Designing a nanobody against archaeal CutA

The binder covers a surface of CutA, an archaeal divalent cation tolerance protein, made of two helices, the loops beside them and a tryptophan from a strand. Charged side chains lie among aromatic and aliphatic ones, and exposed backbone offers hydrogen bonding partners. All structures and binding outcomes here are computational estimates, and none has been measured.

The target sequence is: MPADPDIYKIGVNIPAEFLEKLMDSVNDVMEPLYPNYDRTYMYWPVKGTWRPLPGANPYNGTVGKIEVADEMRIEFAVKKKDLEKVVRMIAEVHPYEEPAIDVIPMISWRSLTPSDAD

The starting nanobody sequence is: QVQLVESGGGLVQAGGSLRLSCAASGFTISNANVYWYRQAPGKEREWVAAIYGRFGDTRYADSVKGRFTISRDNAKNTVYLQMNSLKPEDTAVYYCNVIKPHIIGGPDNYWGQGTQVTVSA

Predicted starting complex, target first:
Amino acid sequence: MPADPDIYKIGVNIPAEFLEKLMDSVNDVMEPLYPNYDRTYMYWPVKGTWRPLPGANPYNGTVGKIEVADEMRIEFAVKKKDLEKVVRMIAEVHPYEEPAIDVIPMISWRSLTPSDAD
Amino acid sequence: QVQLVESGGGLVQAGGSLRLSCAASGFTISNANVYWYRQAPGKEREWVAAIYGRFGDTRYADSVKGRFTISRDNAKNTVYLQMNSLKPEDTAVYYCNVIKPHIIGGPDNYWGQGTQVTVSA
């Protein structure tokens, strides 16, 4: 692994009704990763599941009952220089108090395919 | 009783100012995200401004940056939208939307009934 990665993969699950807000908000604070394209994300449907335990104060769901919800998983790459701004924005926009934001160091595939120049 | 009431709309000449209020009762707005949206006749609702509960940051649509300011008064459980240098294009019904988070699961999502803003040329 590089000691100081230049790019990171961000992943987070979010209720579908907030996905557009998240994408627009993140796009406003990050530089495009690819020339001439912005708002570049991958997303797909997932199921979230949890069970409130005694002492929880659930708005949705009942203590002791397993809940399942439809959510969207979104993933995208971000340059290191924008990482903190993007994570801060996700945390601000996200409808959960404790969003599960994944921040994963990446090796760029181009760094593994050196230039053909001498 | 949970209630979210906008006020402060009206008729104003271009270049004028209005301050909209979004007052909450039956729940506390202090840690919530509050959004202002607007909808002109025959158009889709569009986002205008946001104030976030977690860090207190504000954001604005490009069309209103520099002219509109969103703020929060926790003591009055109210969010404001100060609208300056109003243009006829700002004519719309303005809606307040409050997203109150929970640790997990869907948030509380409240909408007001809207307040009309009309900007004459």

Numbering runs sequentially along each chain and follows no antibody scheme. In the starting model, the binder's CDR2 sits against target R88, M89, E92 and V93, while binder Y35 and Y37 meet target K21. CDR3 covers target F18, W50, Y59 and the loop from P95 to E98. Each candidate is made from the best design so far and compared with it.

The candidate P101I/H102N is predicted to be unfavorable for binding. In CDR3, P101 rests on target E97, while H102 lies against target Y59 and shares a backbone hydrogen bond with E97. The variant cannot be placed reliably, so its contacts offer no explanation, and the starting design stays.

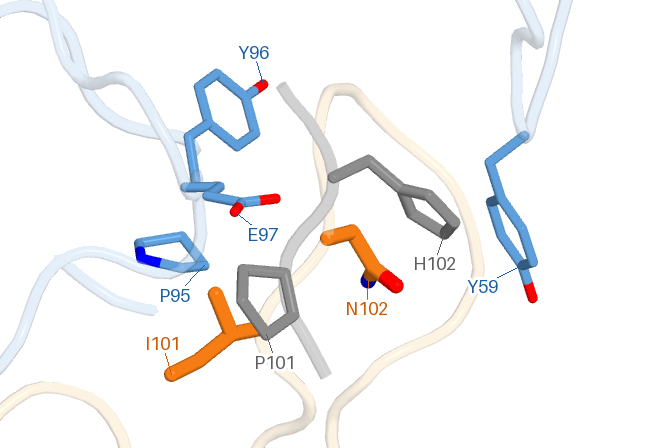
Binder replacements P101I/H102N are shown with target Y59, P95, Y96 and E97, with old side chains in gray, new ones in orange and target residues in blue. Here and below, any dashes link polar atoms that lie close in one sampled model; the text counts only contacts that most of the models share.

The computed effect of N33H/P101F on binding is a large reduction. N33 in CDR1 normally hydrogen bonds to the backbone of target E92, and binder P101 touches target E97. Two larger rings may crowd these sites, but there is no dependable model of the complex to confirm it. Neither replacement is kept.

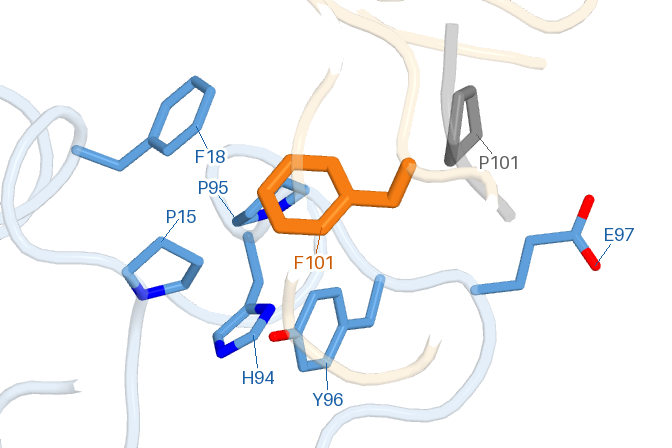
P101F is laid onto the earlier design's pose, with target P15, F18, H94, P95, Y96 and E97.

With I104T, predicted affinity is about the same. This CDR3 residue leans on target W50 as either isoleucine or threonine, which suggests that a smaller branched side chain suffices. Binder Y52 gains a contact with target M89, and binder H102 a backbone bond with target P95, but no clear advantage follows and I104 stays.

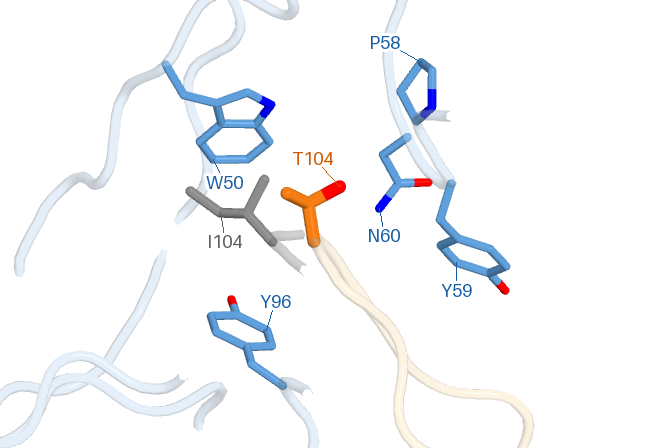
I104T is shown with target W50, P58, Y59, N60 and Y96.

Relative to the best design so far, Y52T/G106S is expected to bind far worse. Y52 in CDR2 covers target E92 and V93, while G106 in CDR3 only grazes target Y59, N60 and Y96. Threonine may cover too little, or serine may fit poorly where glycine did. With no trustworthy pose these remain guesses, and the pair is dropped.

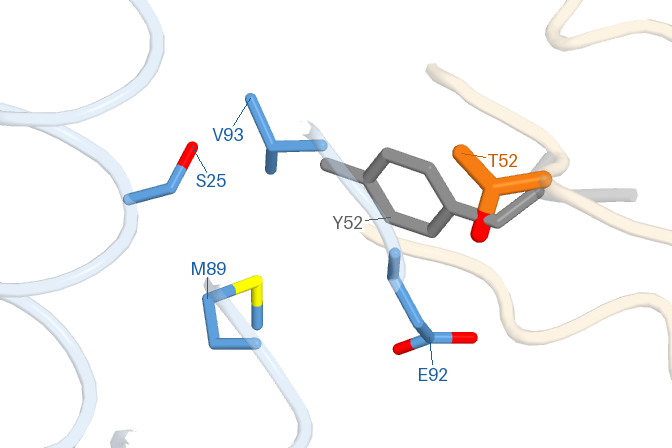
Y52T is laid onto the earlier design's pose, with target S25, M89, E92 and V93.

The takeaway for Y35G/G106L is that predicted binding deteriorates sharply. One replacement removes the CDR1 ring that lies against target K21, and the other adds bulk where CDR3 skims target N60 and Y96. Either could be responsible, and the variant finds no convincing placement. It is set aside.

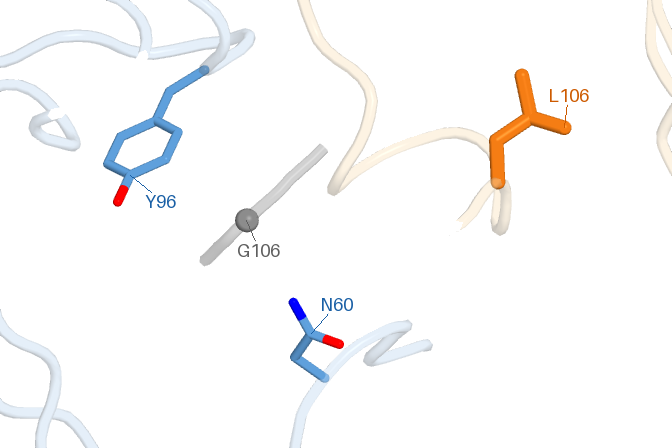
G106L is laid onto the earlier design's pose, with target N60 and Y96.

F55E/D57N is computed to be strongly unfavorable. In CDR2, F55 lies across target R88 and E92, and D57 forms a salt bridge with that same arginine. The replacements would put a carboxylate near target E92 and remove the aspartate's charge. Both are plausible costs, although the new pose is uncertain, and neither is carried forward.

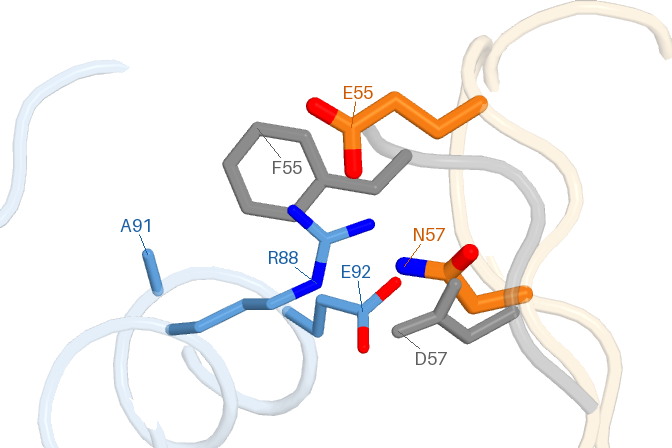
F55E/D57N is laid onto the earlier design's pose, with target R88, A91 and E92.

The predicted effect of I103M on binding is an improvement. This CDR3 position touches target E97 and E98 both before and after. Elsewhere, binder Y52 reaches target M89, and binder R54 and H102 gain backbone hydrogen bonds to target E92 and P95, respectively. Flexible, unbranched methionine may settle more easily along the glutamates. Two of the added contacts also appear with I104T, so they are unlikely to explain the gain alone. M103 is carried forward.

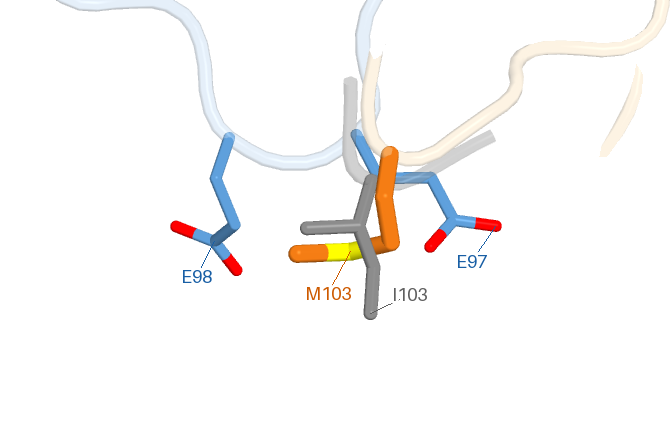
I103M is shown with target E97 and E98.

Relative to that design, D57E/H102W is expected to bind far worse. Binder D57 pairs with target R88 while sitting close to the like charge of target E92, so a longer acid may upset the balance. Tryptophan might also disturb the backbone bonds from binder H102 to target P95 and E97. No reliable structure separates these possibilities, and both replacements are discarded.

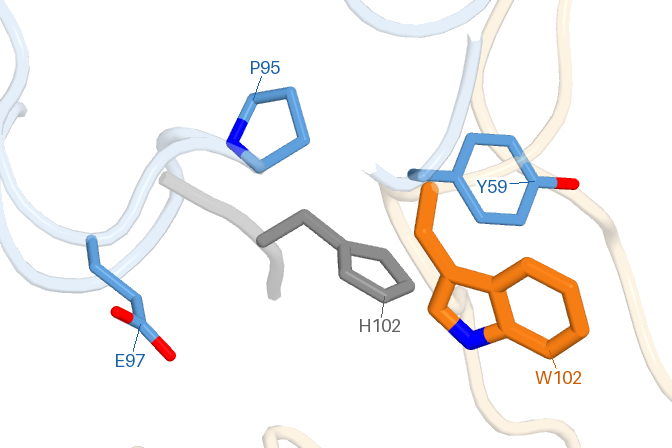
H102W is laid onto the earlier design's pose, with target Y59, P95 and E97.

With P101K/P107V, predicted affinity improves. Where proline simply touched target E97, K101 hydrogen bonds to the backbone of target A91, E92 and H94 and lies along P95, Y96 and E97. Carbonyls exposed at the end of a helix are natural partners for lysine's positive charge. Binder V107 keeps proline's contacts with target F18 and P95. Binder D108 regains its hold on target Y59, while binder R54 loses a bond to target Y96. Lysine is the likelier contributor, but it is not tested alone, and both replacements are kept.

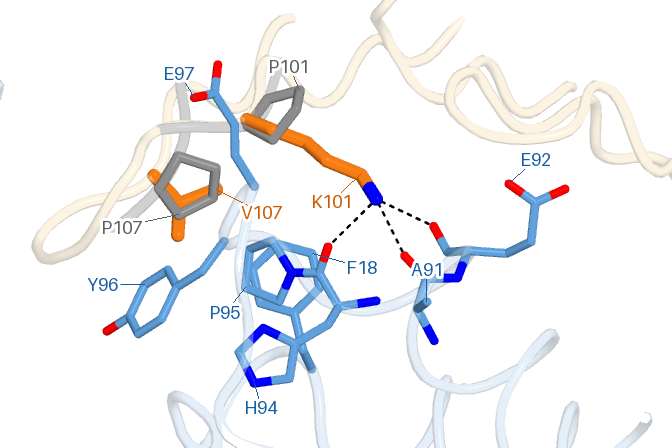
P101K/P107V is shown with target F18, A91, E92, H94, P95, Y96 and E97.

The takeaway for F55R is that modelled binding deteriorates greatly. A ring resting on target R88 and E92 gives way to a positive charge beside R88, and binder Y52 and R54 lose contacts too. Repulsion and lost packing probably outweigh a new hydrogen bond from binder N109 to target E17. The arginine is not kept.

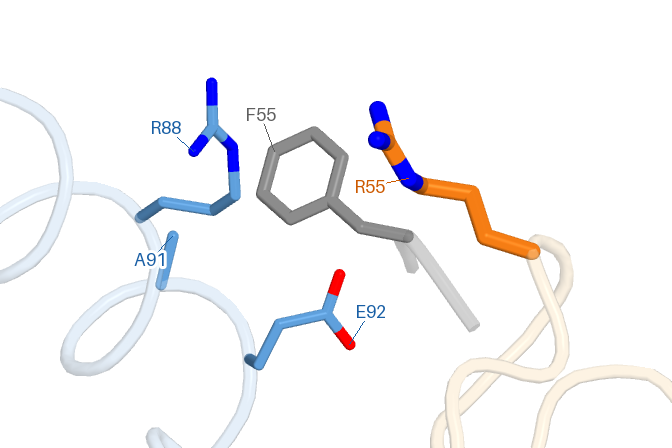
F55R is shown with target R88, A91 and E92.

H102M is predicted to be roughly neutral. Like histidine, methionine lies against target Y59 and keeps the backbone bonds to target P95 and E97. Those bonds use the main chain, which may explain why the imidazole ring is dispensable. The best design so far retains H102.

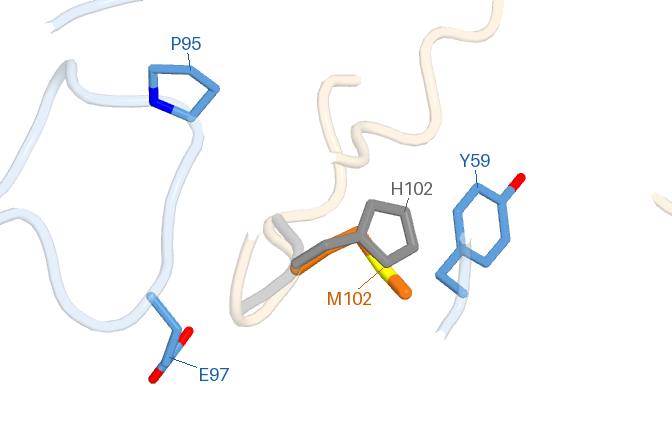
H102M is shown with target Y59, P95 and E97.

The computed effect of Y52V/G106A is a large reduction in binding. Valine still touches target E92 and V93 but no longer reaches M89, while alanine makes fuller contact with target Y59. Despite gains at binder N33 and R59, binder R54 and D57 each lose a hydrogen bond. The tyrosine may help seat CDR2, though alanine could share the blame. The pair is dropped.

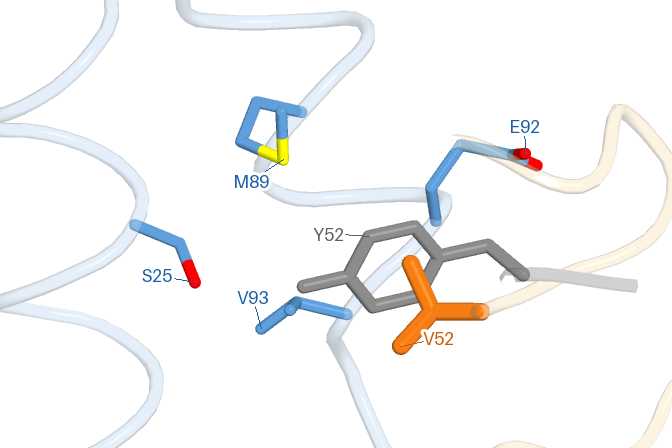
Y52V is shown with target S25, M89, E92 and V93.

With N33E/Y52Q, predicted affinity is far worse. Charged glutamate cannot donate a hydrogen bond to the backbone of target E92 as asparagine can, and glutamine lacks the ring that covers target M89, E92 and V93. These are inferences from the old contacts, since no credible new pose emerges. Neither replacement is kept.

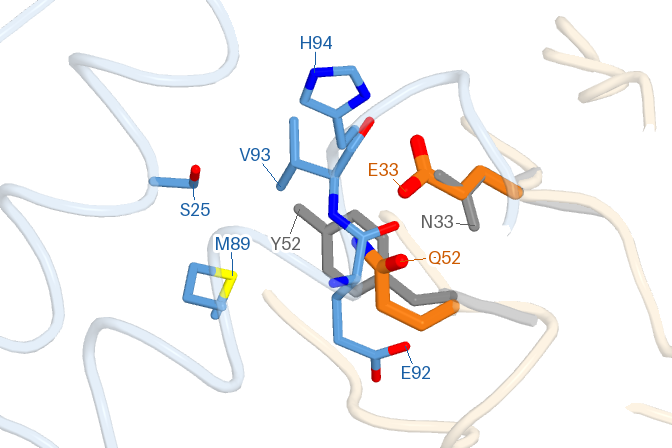
N33E/Y52Q is laid onto the earlier design's pose, with target S25, M89, E92, V93 and H94.

Relative to the best design so far, Y35D is expected to bind worse. Aspartate trades the ring's packing against target K21 for a salt bridge, and binder R59 picks up a hydrogen bond to target S25. Charges must shed water to pair, so a salt bridge may be worth less here than an aromatic face against the lysine. Y35 stays.

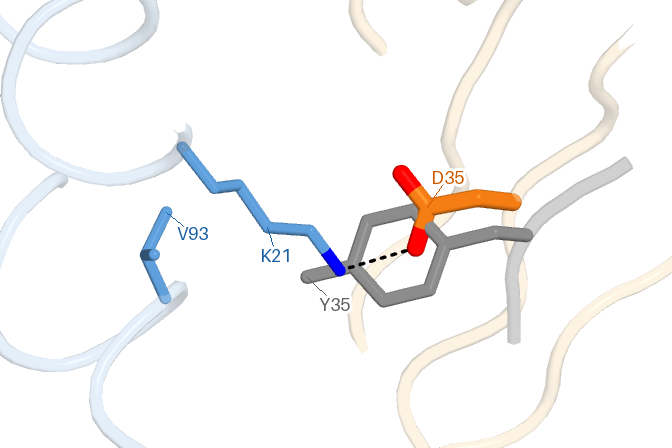
Y35D is shown with target K21 and V93.

The takeaway for K101Q/D108V is that predicted binding falls steeply. Glutamine lacks the charge and reach that K101 brings to the target's backbone, and valine cannot reproduce the hydrogen bond from CDR3 residue D108 to target Y59. The variant has no dependable pose, the two effects cannot be separated, and it is set aside.

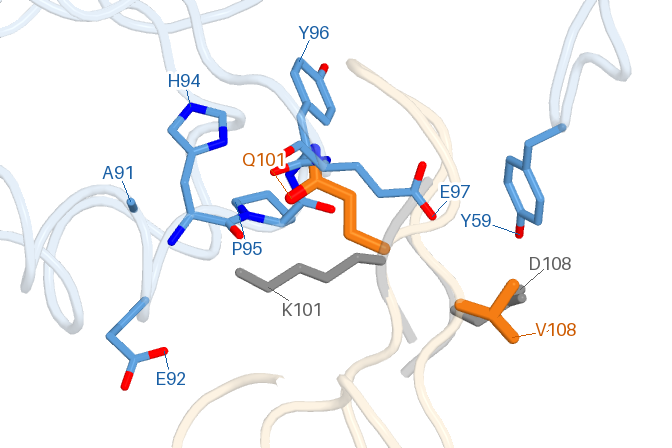
K101Q/D108V is laid onto the earlier design's pose, with target Y59, A91, E92 and H94 through E97.

F55Y/V107G is computed to be favorable for binding. Tyrosine preserves phenylalanine's contacts with target R88 and E92, while glycine gives up most of the packing against target F18 and P95. Elsewhere, binder Y37 and I99 engage target K21 and binder N109 hydrogen bonds to target E17, although binder R54 loses a backbone bond to target E92. Glycine may let CDR3 settle differently, but neither replacement can be credited alone. Both are kept.

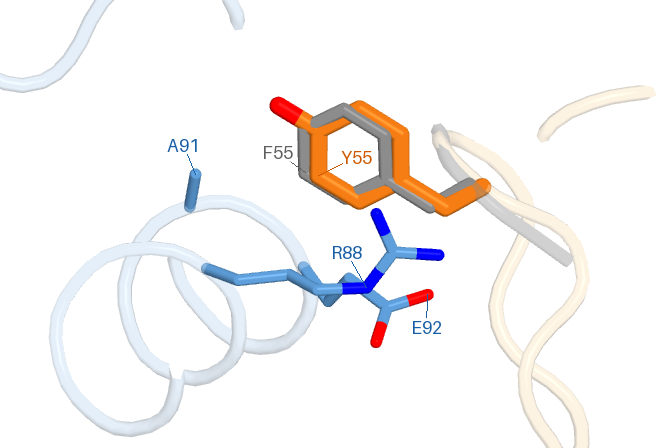
F55Y is shown with target R88, A91 and E92.

The best design overall carries F55Y/P101K/I103M/P107G and is predicted to bind far better than the starting nanobody.

Its sequence is: QVQLVESGGGLVQAGGSLRLSCAASGFTISNANVYWYRQAPGKEREWVAAIYGRYGDTRYADSVKGRFTISRDNAKNTVYLQMNSLKPEDTAVYYCNVIKKHMIGGGDNYWGQGTQVTVSA

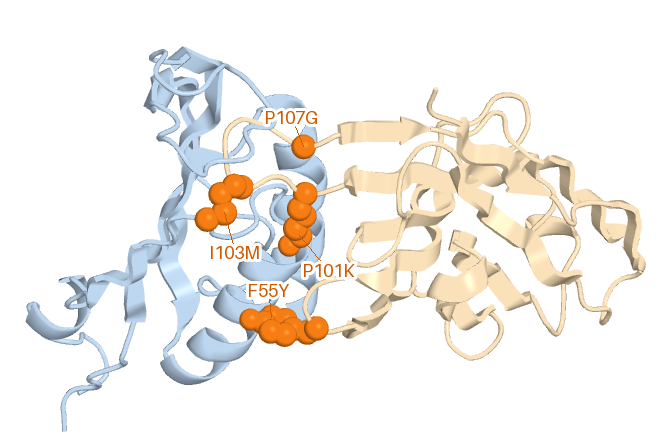
The whole final complex is shown with the target in pale blue, the binder in pale orange and the side chains that differ from the start as orange spheres.

The predictions favor a binder that grips the target from R88 to E98, where a helix ends and a loop begins. In CDR3, that means lysine at 101 to meet the exposed backbone, methionine at 103 along the glutamates, and aspartate retained at 108 beside target Y59. In CDR1 and CDR2, they favor aromatic rings at 35, 52 and 55, with N33 bonding to the target's backbone and D57 paired with target R88. Binder position 102 tolerates methionine, 104 tolerates threonine, and 107 can do without a side chain.

The predictions argue against trading the rings at binder positions 35 and 55 for charged side chains, even when a salt bridge results. They also disfavor every candidate that shrinks Y52, enlarges G106 or replaces N33 or D57 on the binder, though that evidence, like the evidence for 101, 107 and 108, comes only from paired replacements.